Substitutions in an antibody Fv against a bacterial helix-turn-helix regulator

The target is a bacterial helix-turn-helix transcriptional regulator, or possibly one domain of it. The site of interest covers the end of a helix, the loop after it and the following helix, along with nearby parts of the C-terminal region. All structures and effects described here come from structure prediction and may not reflect real binding.

Target sequence: MQQGHAELQARVVLAQNMRLLRAERSLSQEALADLAGLHRTYIGAIERGERNLSIDNVERIAIALGVHITRLFQETQTPEQKP

Starting Fv: VH: QVQLVQSGAEVKKPGASVKVSCKVSGYSISSLRMHWVRQAPGKGLEWMGGFIESNRKPIYAQKFQGRVTMTEDTSTDTAYMELSSLRSEDTAVYYCATIVILAEKTNYLDPWGQGTLVTVSS VL: QSVVTQPPSVSAAPGQKVTISCSGSSSNIKKTSVSWYQQLPGTAPKLLIYDDKKRPSGIPDRFSGSKSGTSATLGITGLQTGDEADYYCGTVDFKKLERVFGGGTKLTVL

Predicted structure:
């Protein structure tokens, strides 16, 4: 089992949750960046899974989204589709 | 292609409850974020609550907290809004309206149900 | 007592232009996308503008949306008698996760 070495799942989960939470709040990447005190391109890179980021910046993003930091790492259930 | 068809008009007495249904076709209801909006005669749109987060827990407008319950039945693809302790001020048309969650950038209400008139009179 | 305000009514002659304002705050309109809804008499609201300025298919380009700071504007040019309706702006309070509608604006075409 190659956990955490070949593929960093935390980045994928974070990116997915950030996109979802931002959409739920009708926030653009630019608006989220402004709220978090970060640059828009930094937010974009995180959401594409391309950025290693500090725990402090994770916390800034959580505060900007108004969620507990743990929500950023919860797995999202797949929506049920009608056949 | 999503269609929302609501239950028929209701007449209730003060203190009663009403449960309005909203039948979904074209998608599984679990792929939607259903919202409820009411409109008293001659008044504006008033958001009552809806399913916003992926945790399947509705968020209710503060004004209705404690009186409103929003549920869904995935086996029949039907959403329900129940409003208790009815008062004459609750006379309104009640709409269901939805956001399709598979389109991550949509955060607007489309489509809307046809509306359900609930009249509260003694 | 909507936290997002609209003028209660506006009017203009056929063929003219009208604008409808929608005033909010930094917790909604400034940071979140704005939608506009048209409600013809006796009907459910219909989506007119989304994401501040985008039109869904079937909405003519004489309807336009814009946003500046905490204020959004719906513009309607070439007014027609069929445009007489109530118009609502909608947005999200991103901290409370509550949808917010403006109080509505009745458009009369004289």
């Amino acid at each position: 089992m190659q956990q955490g070495h070949a593929e960093l799942q935390a980045r994928v989960v974070l990116a997915q949750n950030m996109r979802l939470l931002r959409a739920e709040r009708s926030l653009s990447q630019e608006a989220l960046a402004d709220l978090a005190g970060l640059h828009r391109t930094y937010i974009g890179a995180i959401e594409r899974g391309e950025r290693n980021l500090s725990i402090d910046n994770v916390e800034r993003i959580a505060i900007a989204l108004g969620v507990h930091i743990t929500r950023l790492f919860q797995e999202t259930q797949t929506p049920e589709q009608k056949p | 292609q999503v269609q929302l068809v609501q239950s028929g008009a209701e007449v209730k007495k003060p203190g009663a409850s009403v449960k309005v249904s909203c039948k979904v076709s074209g998608y599984s209801i679990s792929s939607l974020r259903m919202h409820w909006v009411r409109q008293a005669p001659g008044k504006g749109l008033e958001w009552m609550g809806g399913f916003i987060e992926s945790n399947r827990k509705p968020i209710y407008a503060q004004k209705f907290q404690g009186r409103v319950t929003m549920t869904e039945d995935t086996s029949t693809d039907t959403a329900y809004m129940e409003l208790s302790s009815l008062r004459s001020e609750d006379t309104a048309v009640y709409y269901c309206a939805t956001i399709v969650i598979l389109a991550e950038k949509t955060n607007y209400l489309d489509p809307w149900g046809q509306g359900t008139l609930v009249t509260v009179s003694s | 007592q909507s936290v997002v305000t609209q003028p209660p009514s506006v009017s203009a002659a056929p063929g003219q232009k009208v604008t409808i304002s929608c005033s909010g705050s930094s917790s909604n309109i400034k940071k979140t996308s704005v939608s506009w809804y048209q409600q013809l008499p006796g009907t459910a609201p219909k989506l007119l503008i989304y994401d501040d300025k985008k039109r869904p298919s079937g909405i003519p380009d004489r309807f336009s949306g814009s946003k500046s700071g905490t204020s959004a504007t719906l513009g309607i040019t070439g007014l027609q008698t069929g445009d007489e309706a109530d118009y609502y702006c909608g947005t999200v309070d991103f901290k409370k996760l509550e949808r917010v509608f403006g109080g509505g604006t009745k458009l009369t075409v004289l």

Residues are numbered sequentially along each chain, not by an antibody scheme. Heavy and light chain residues carry the prefixes H: and L:, and unprefixed residues belong to the target. Each mutant is built on, and compared with, the parent sequence, meaning the best design so far. At first this is the starting Fv, which cannot be placed on the target with confidence.

Introducing L:T32A/L:S33R into CDR-L1 decreases the predicted affinity. The pair removes a small polar branch and puts a long cation beside it. Neither parent nor mutant docks reliably, so contacts cannot explain the loss.

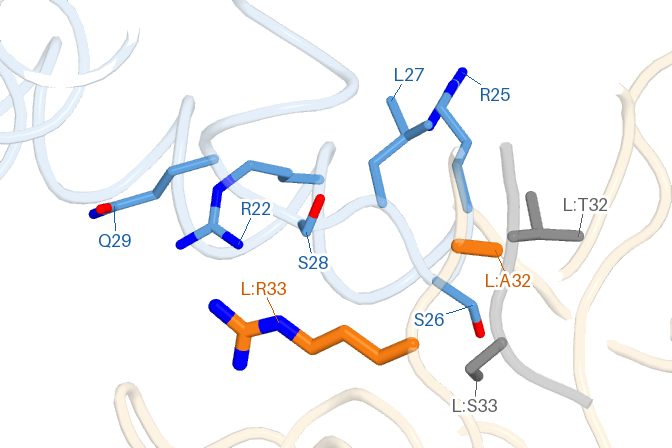
L:T32A/L:S33R near target R22 and R25 to Q29, with old side chains in gray, new ones in orange and target residues in blue. Each close-up shows one of several predicted models, with close polar atoms joined by dashes; the text follows the consensus of the predictions, so the two can differ.

If H:S30K/H:S31L/L:T32S is made, binding is expected to be poorer. Two CDR-H1 serines give way to a charged and a hydrophobic residue, while CDR-L1 loses a methyl group. The placement remains uncertain, and the parent sequence stays.

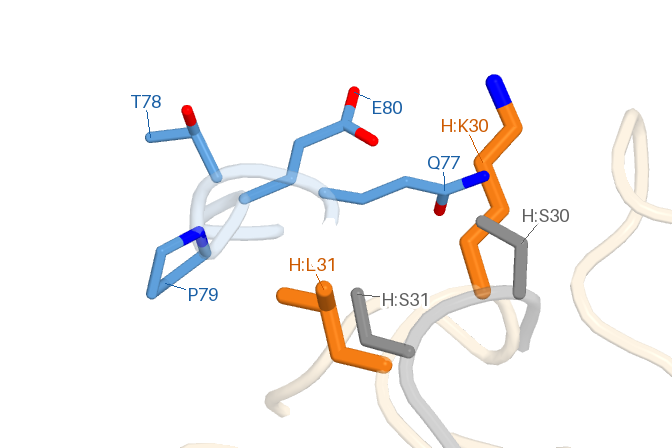
H:S30K/H:S31L near target Q77 to E80, with the old binder laid onto the new pose.

Swapping in H:S54Y/H:E104M/L:F94Y leaves a weaker binder in the model. The substitutions add an aromatic ring to CDR-H2, remove a negative charge from CDR-H3 and add a hydroxyl to CDR-L3. No dependable interface appears that would tell their effects apart.

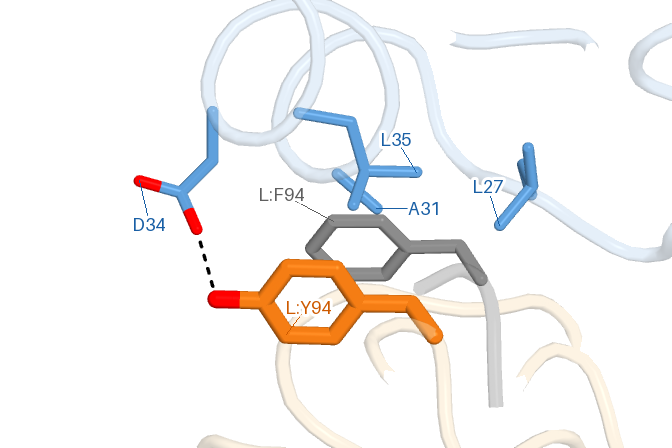
L:F94Y near target L27, A31, D34 and L35, with the old binder laid onto the new pose.

The H:S28T/H:E104W/L:L97Q mutant is predicted to perform worse than the parent sequence. It enlarges a CDR-H1 serine, puts a bulky indole in CDR-H3 and makes a CDR-L3 leucine polar. The Fv still has no settled position.

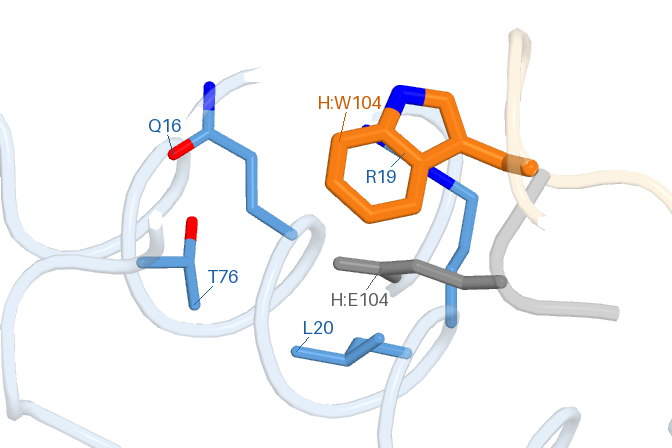
H:E104W near target Q16, R19, L20 and T76, with the old binder laid onto the new pose.

Introducing L:F94L alone lowers the computed affinity. Leucine keeps this CDR-L3 position hydrophobic but offers less surface than phenylalanine. The ring may therefore be useful, though there are no trustworthy contacts to show why.

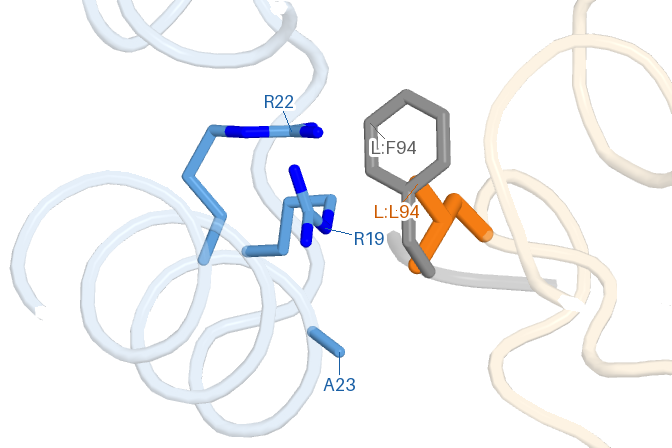
L:F94L near target R19, R22 and A23, with the old binder laid onto the new pose.

With L:K31R, predicted binding is comparable. One long, positive side chain replaces another in CDR-L1 and the docking stays unresolved, so the parent sequence is kept.

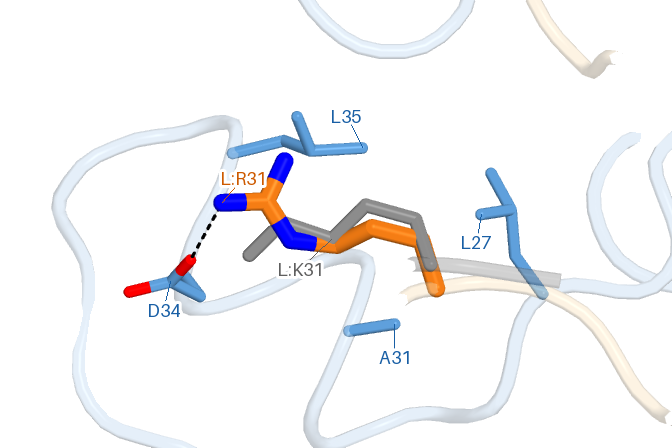
L:K31R near target L27, A31, D34 and L35.

Swapping in L:K31S/L:L97I is expected to weaken binding. L:31 becomes short and neutral, and L:97 branches closer to the backbone. Again the model offers no firm arrangement from which to read a cause.

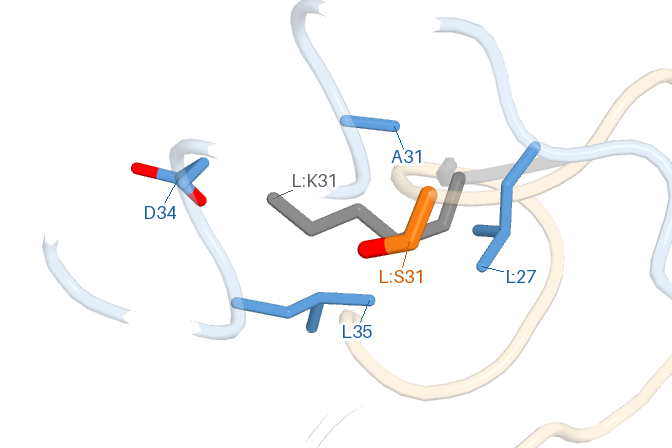
L:K31S near target L27, A31, D34 and L35.

The H:E104D/L:K31Y/L:S33R mutant performs far better than the parent sequence in the prediction, and a defined interface appears. H:D104 in CDR-H3 forms a salt bridge with R22. L:Y31 lies against A31, D34 and L35 and hydrogen bonds to D34. Tyrosine plausibly suits this helix face because its ring can cover nonpolar side chains while its hydroxyl remains available to a polar partner.

L:R33 hydrogen bonds with S26, including backbone to backbone, although its positive charge sits close to that of R22. No substitution can take the credit alone, and L:S33R has already appeared in a losing mutant with a different partner. All three enter the parent sequence.

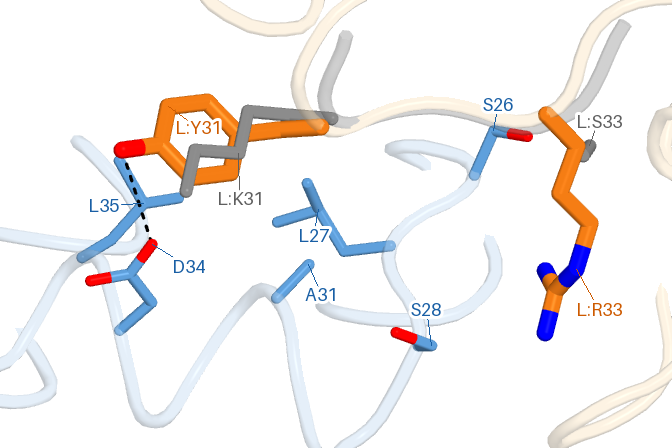
L:K31Y/L:S33R near target S26, L27, S28, A31, D34 and L35.

Introducing H:N107A into CDR-H3 leaves the predicted affinity about unchanged. The asparagine hydrogen bonds to the backbone of A23 and rests against S26, whereas alanine only grazes S26. Those side-chain contacts seem dispensable, but removing them gains nothing and H:N107 stays.

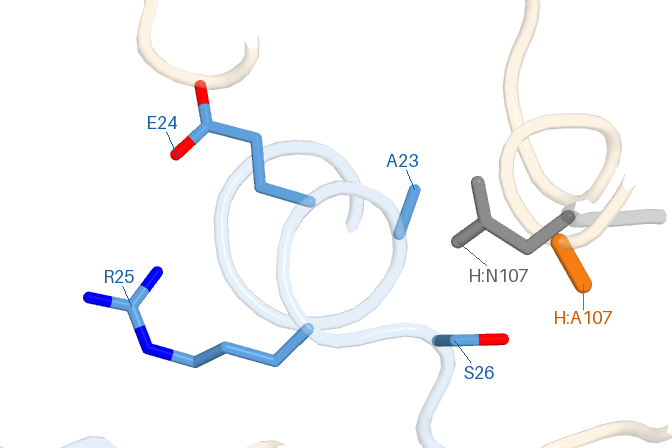
H:N107A near target A23, E24, R25 and S26.

If H:I101T/L:R33G/L:V92D is made, modelled binding is poorer, and the pose shifts. H:101 has no steady contact as either residue. Glycine at L:33 removes the like-charge pairing with R22, but the hydrogen bonds with S26 also go, leaving a faint touch. Glycine has a backbone too, so the arginine may help hold the loop in position. In CDR-L3, L:V92 packing against S26 is exchanged for a hydrogen bond from aspartate, which does not rescue the combination.

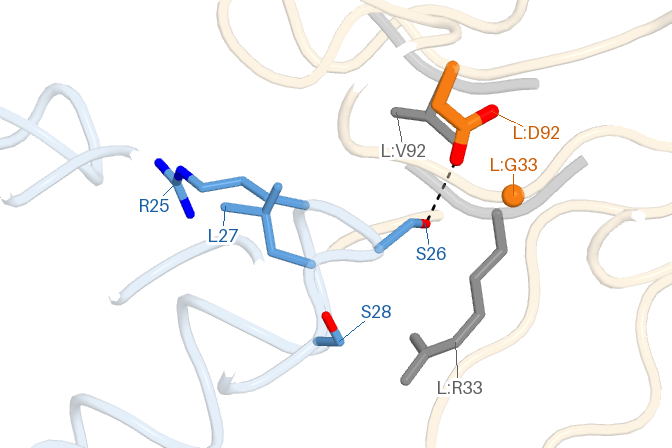
L:R33G/L:V92D near target R25, S26, L27 and S28.

Swapping in H:S54G/H:D104E/L:L97G gives a much weaker predicted binder that no longer docks convincingly. In the parent, H:S54 sits against L20 and makes a backbone hydrogen bond to E24, H:D104 pairs with R22, and L:L97 lies along R25. The glycines remove packing surface and probably loosen two loops, while glutamate keeps the charge but lengthens its reach. Any of these could contribute.

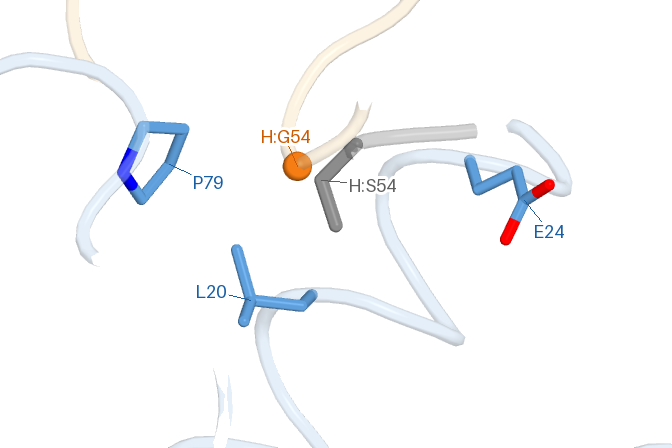
H:S54G near target L20, E24 and P79.

The L:Y31W/L:L97R mutant is computed to perform far worse than the parent sequence, again without a reliable placement. Tryptophan is larger than tyrosine and lacks its hydroxyl, so it may fit poorly over A31, D34 and L35. Arginine at L:97 puts a positive charge where leucine lay against the positive R25. Both misfits are plausible, and this mutant does not separate them.

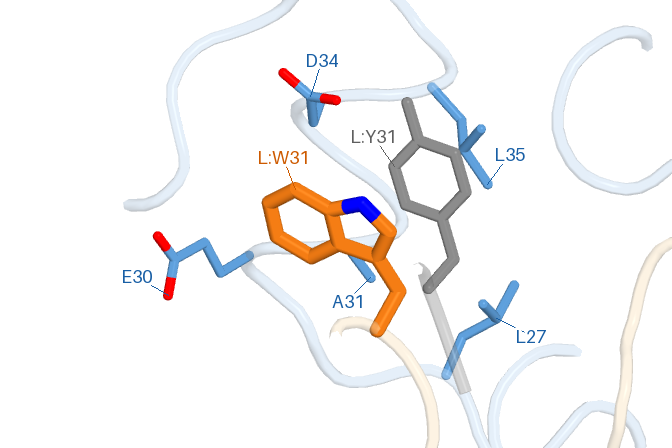
L:Y31W near target L27, E30, A31, D34 and L35.

Introducing H:S30R makes little difference to the expected affinity. The CDR-H1 serine only brushes E80, and arginine makes no lasting target contact despite its complementary charge. The position appears peripheral, and the serine is retained.

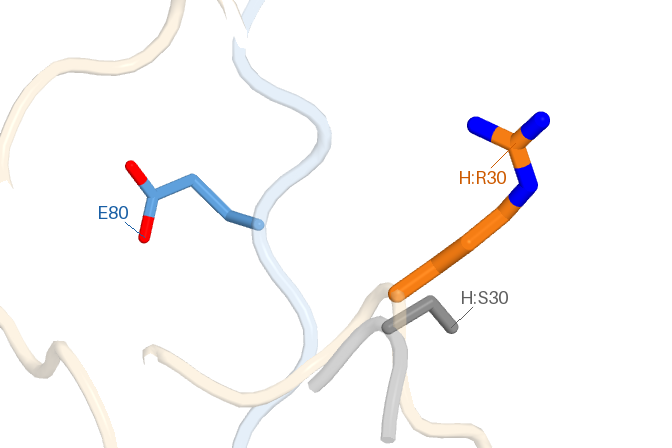
H:S30R near target E80.

If H:E53T/L:T32A is made, binding is predicted to be better. H:E53 in CDR-H2 presses against E24, bringing two negative charges together. Threonine keeps the packing without the repulsion, a reasonable source of the gain, although it is not tested alone.

In CDR-L1, L:T32 packing on S26 gives way to light contact between alanine and R25, S26 and L27. The neighboring L:R33 gains packing with S28 and gives up a backbone hydrogen bond to S26. Both substitutions are carried forward. The parent sequence now contains L:T32A/L:S33R, the pair that scored poorly on the starting Fv, so that early result is no verdict on other backgrounds.

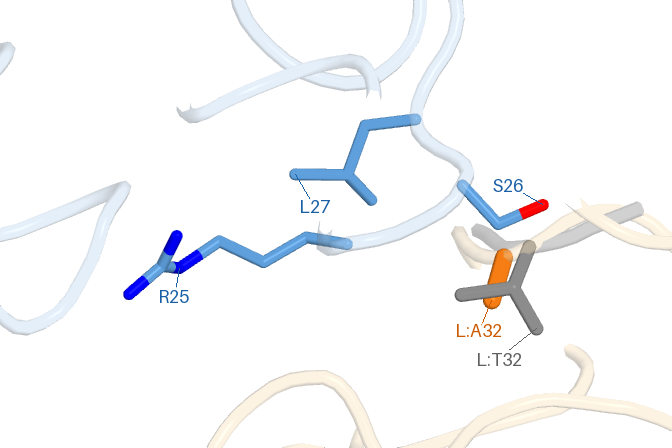
L:T32A near target R25, S26 and L27.

Swapping in H:I52V/H:N107E is expected to weaken binding greatly, and the pose becomes uncertain. In the parent, H:I52 in CDR-H2 lies against E24 and H:N107 against S26. Valine shortens the first contact. Glutamate brings a negative charge toward the end of the target helix, where backbone carbonyls favor hydrogen bond donors. Since alanine is tolerated at H:107, losing the amide is unlikely to be the whole explanation.

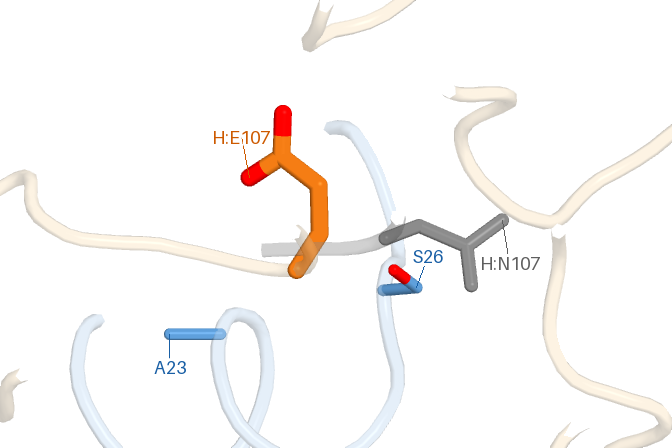
H:N107E near target A23 and S26.

The H:N107S mutant performs on par with the parent sequence in the model. Packing against S26 fades to a marginal touch, much as with alanine. Small neutral residues seem acceptable here, and the asparagine is kept.

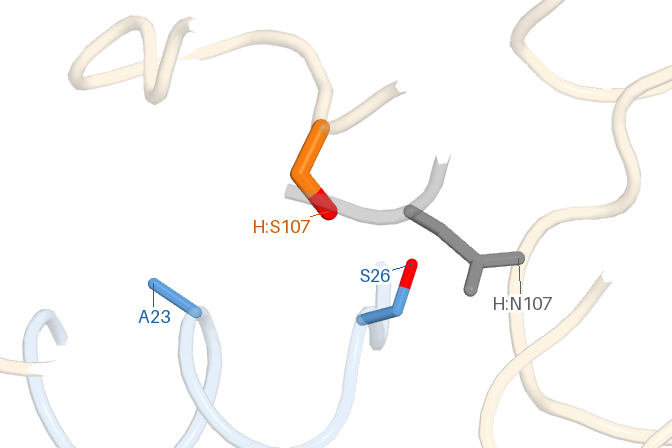
H:N107S near target A23 and S26.

Introducing H:T106G into CDR-H3 increases the predicted affinity. Threonine has no steady target contact and glycine only skims S26, but the surrounding loop engages differently. H:I101 now packs against A23, H:A103 makes a backbone hydrogen bond to R22, and H:N107 trades its packing on S26 for a backbone hydrogen bond to it. Removing the branched side chain probably lets the loop settle around the end of the helix. This single substitution joins the parent sequence.

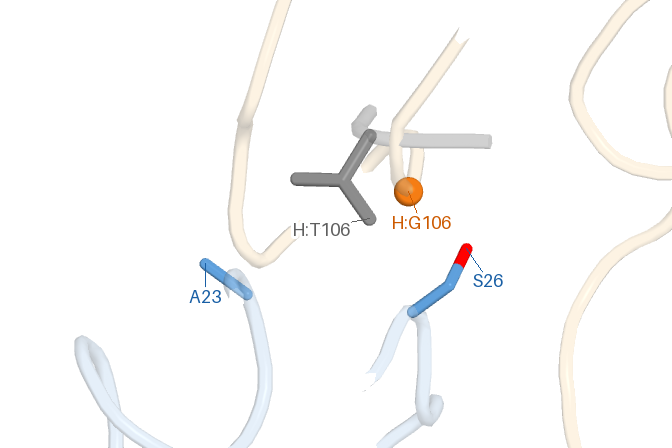
H:T106G near target A23 and S26.

If H:S31T/H:L102I/H:A103E is made, computed binding is far poorer. H:31 and H:102 lose their slight contacts with Q81 and A23, respectively. Glutamate at H:103 still packs against R19 and forms salt bridges with R19 and R22, and H:D104 regains its bridge to R22. However, the backbone hydrogen bond from H:103 to R22 disappears, and the new carboxylate sits close to E47. That repulsion, or a loop strained by the branched H:I102, may outweigh the added ion pairs, though the contacts do not settle it. The parent sequence is unchanged.

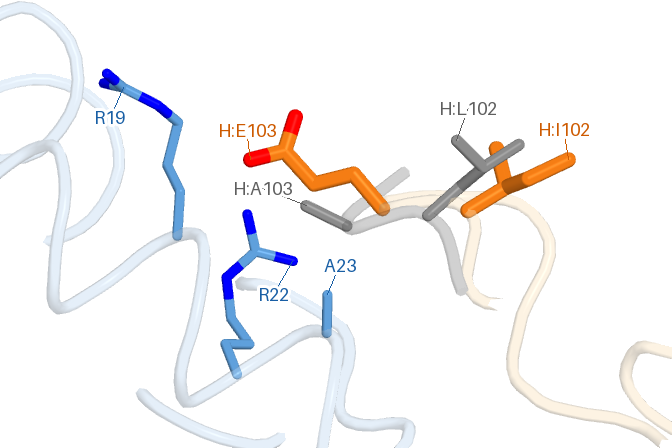
H:L102I/H:A103E near target R19, R22 and A23.

The best design overall carries H:E53T/H:E104D/H:T106G and L:K31Y/L:T32A/L:S33R. It is predicted to bind far better than the starting Fv, with an interface modelled at moderate confidence.

Final Fv: VH: QVQLVQSGAEVKKPGASVKVSCKVSGYSISSLRMHWVRQAPGKGLEWMGGFITSNRKPIYAQKFQGRVTMTEDTSTDTAYMELSSLRSEDTAVYYCATIVILADKGNYLDPWGQGTLVTVSS VL: QSVVTQPPSVSAAPGQKVTISCSGSSSNIKYARVSWYQQLPGTAPKLLIYDDKKRPSGIPDRFSGSKSGTSATLGITGLQTGDEADYYCGTVDFKKLERVFGGGTKLTVL

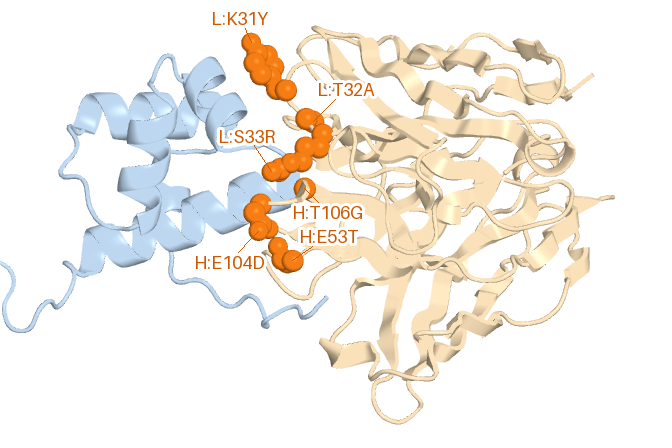
The whole final complex, with the target in pale blue, the binder in pale orange and side chains that differ from the start as orange spheres.

The predictions favor a binder that wraps the target from R19 to S28 and extends onto A31, D34 and L35. On that outer patch they favor tyrosine at L:31. Along the loop they favor hydrophobic side chains from CDR-L3: L:V92 against R25 and S26, L:F94 against R25, L27 and L35, and L:L97 against E24 and R25. L:R33 pairs backbone to backbone with S26 and packs against S26 and S28, and its closeness to R22 appears tolerable. Alanine fits beside it at L:32.

On the heavy chain, the favored partners for E24 are uncharged: H:I52 for packing, H:S54 for hydrogen bonds and threonine at H:53. H:R33 adds packing against P79. CDR-H3 does best with glycine at H:106, with H:I101 against A23 and the small H:A103 against R19, its backbone bonded to R22. H:N107 bonds to the backbone of A23 and E24 and to S26, although alanine and serine are tolerated in earlier parents. Aspartate is retained at H:104, but its salt bridge to R22 is not a constant feature.

The predictions argue against an acid facing E24, a base at L:97 facing R25, glutamate at H:103 or H:107, tryptophan at L:31, and glycine in place of the packing residues at H:54, L:33 and L:97. These cautions rest on combined substitutions, so each is tentative. Overall, close packing and backbone hydrogen bonds around the target's helix end and loop appear to matter more than additional salt bridges.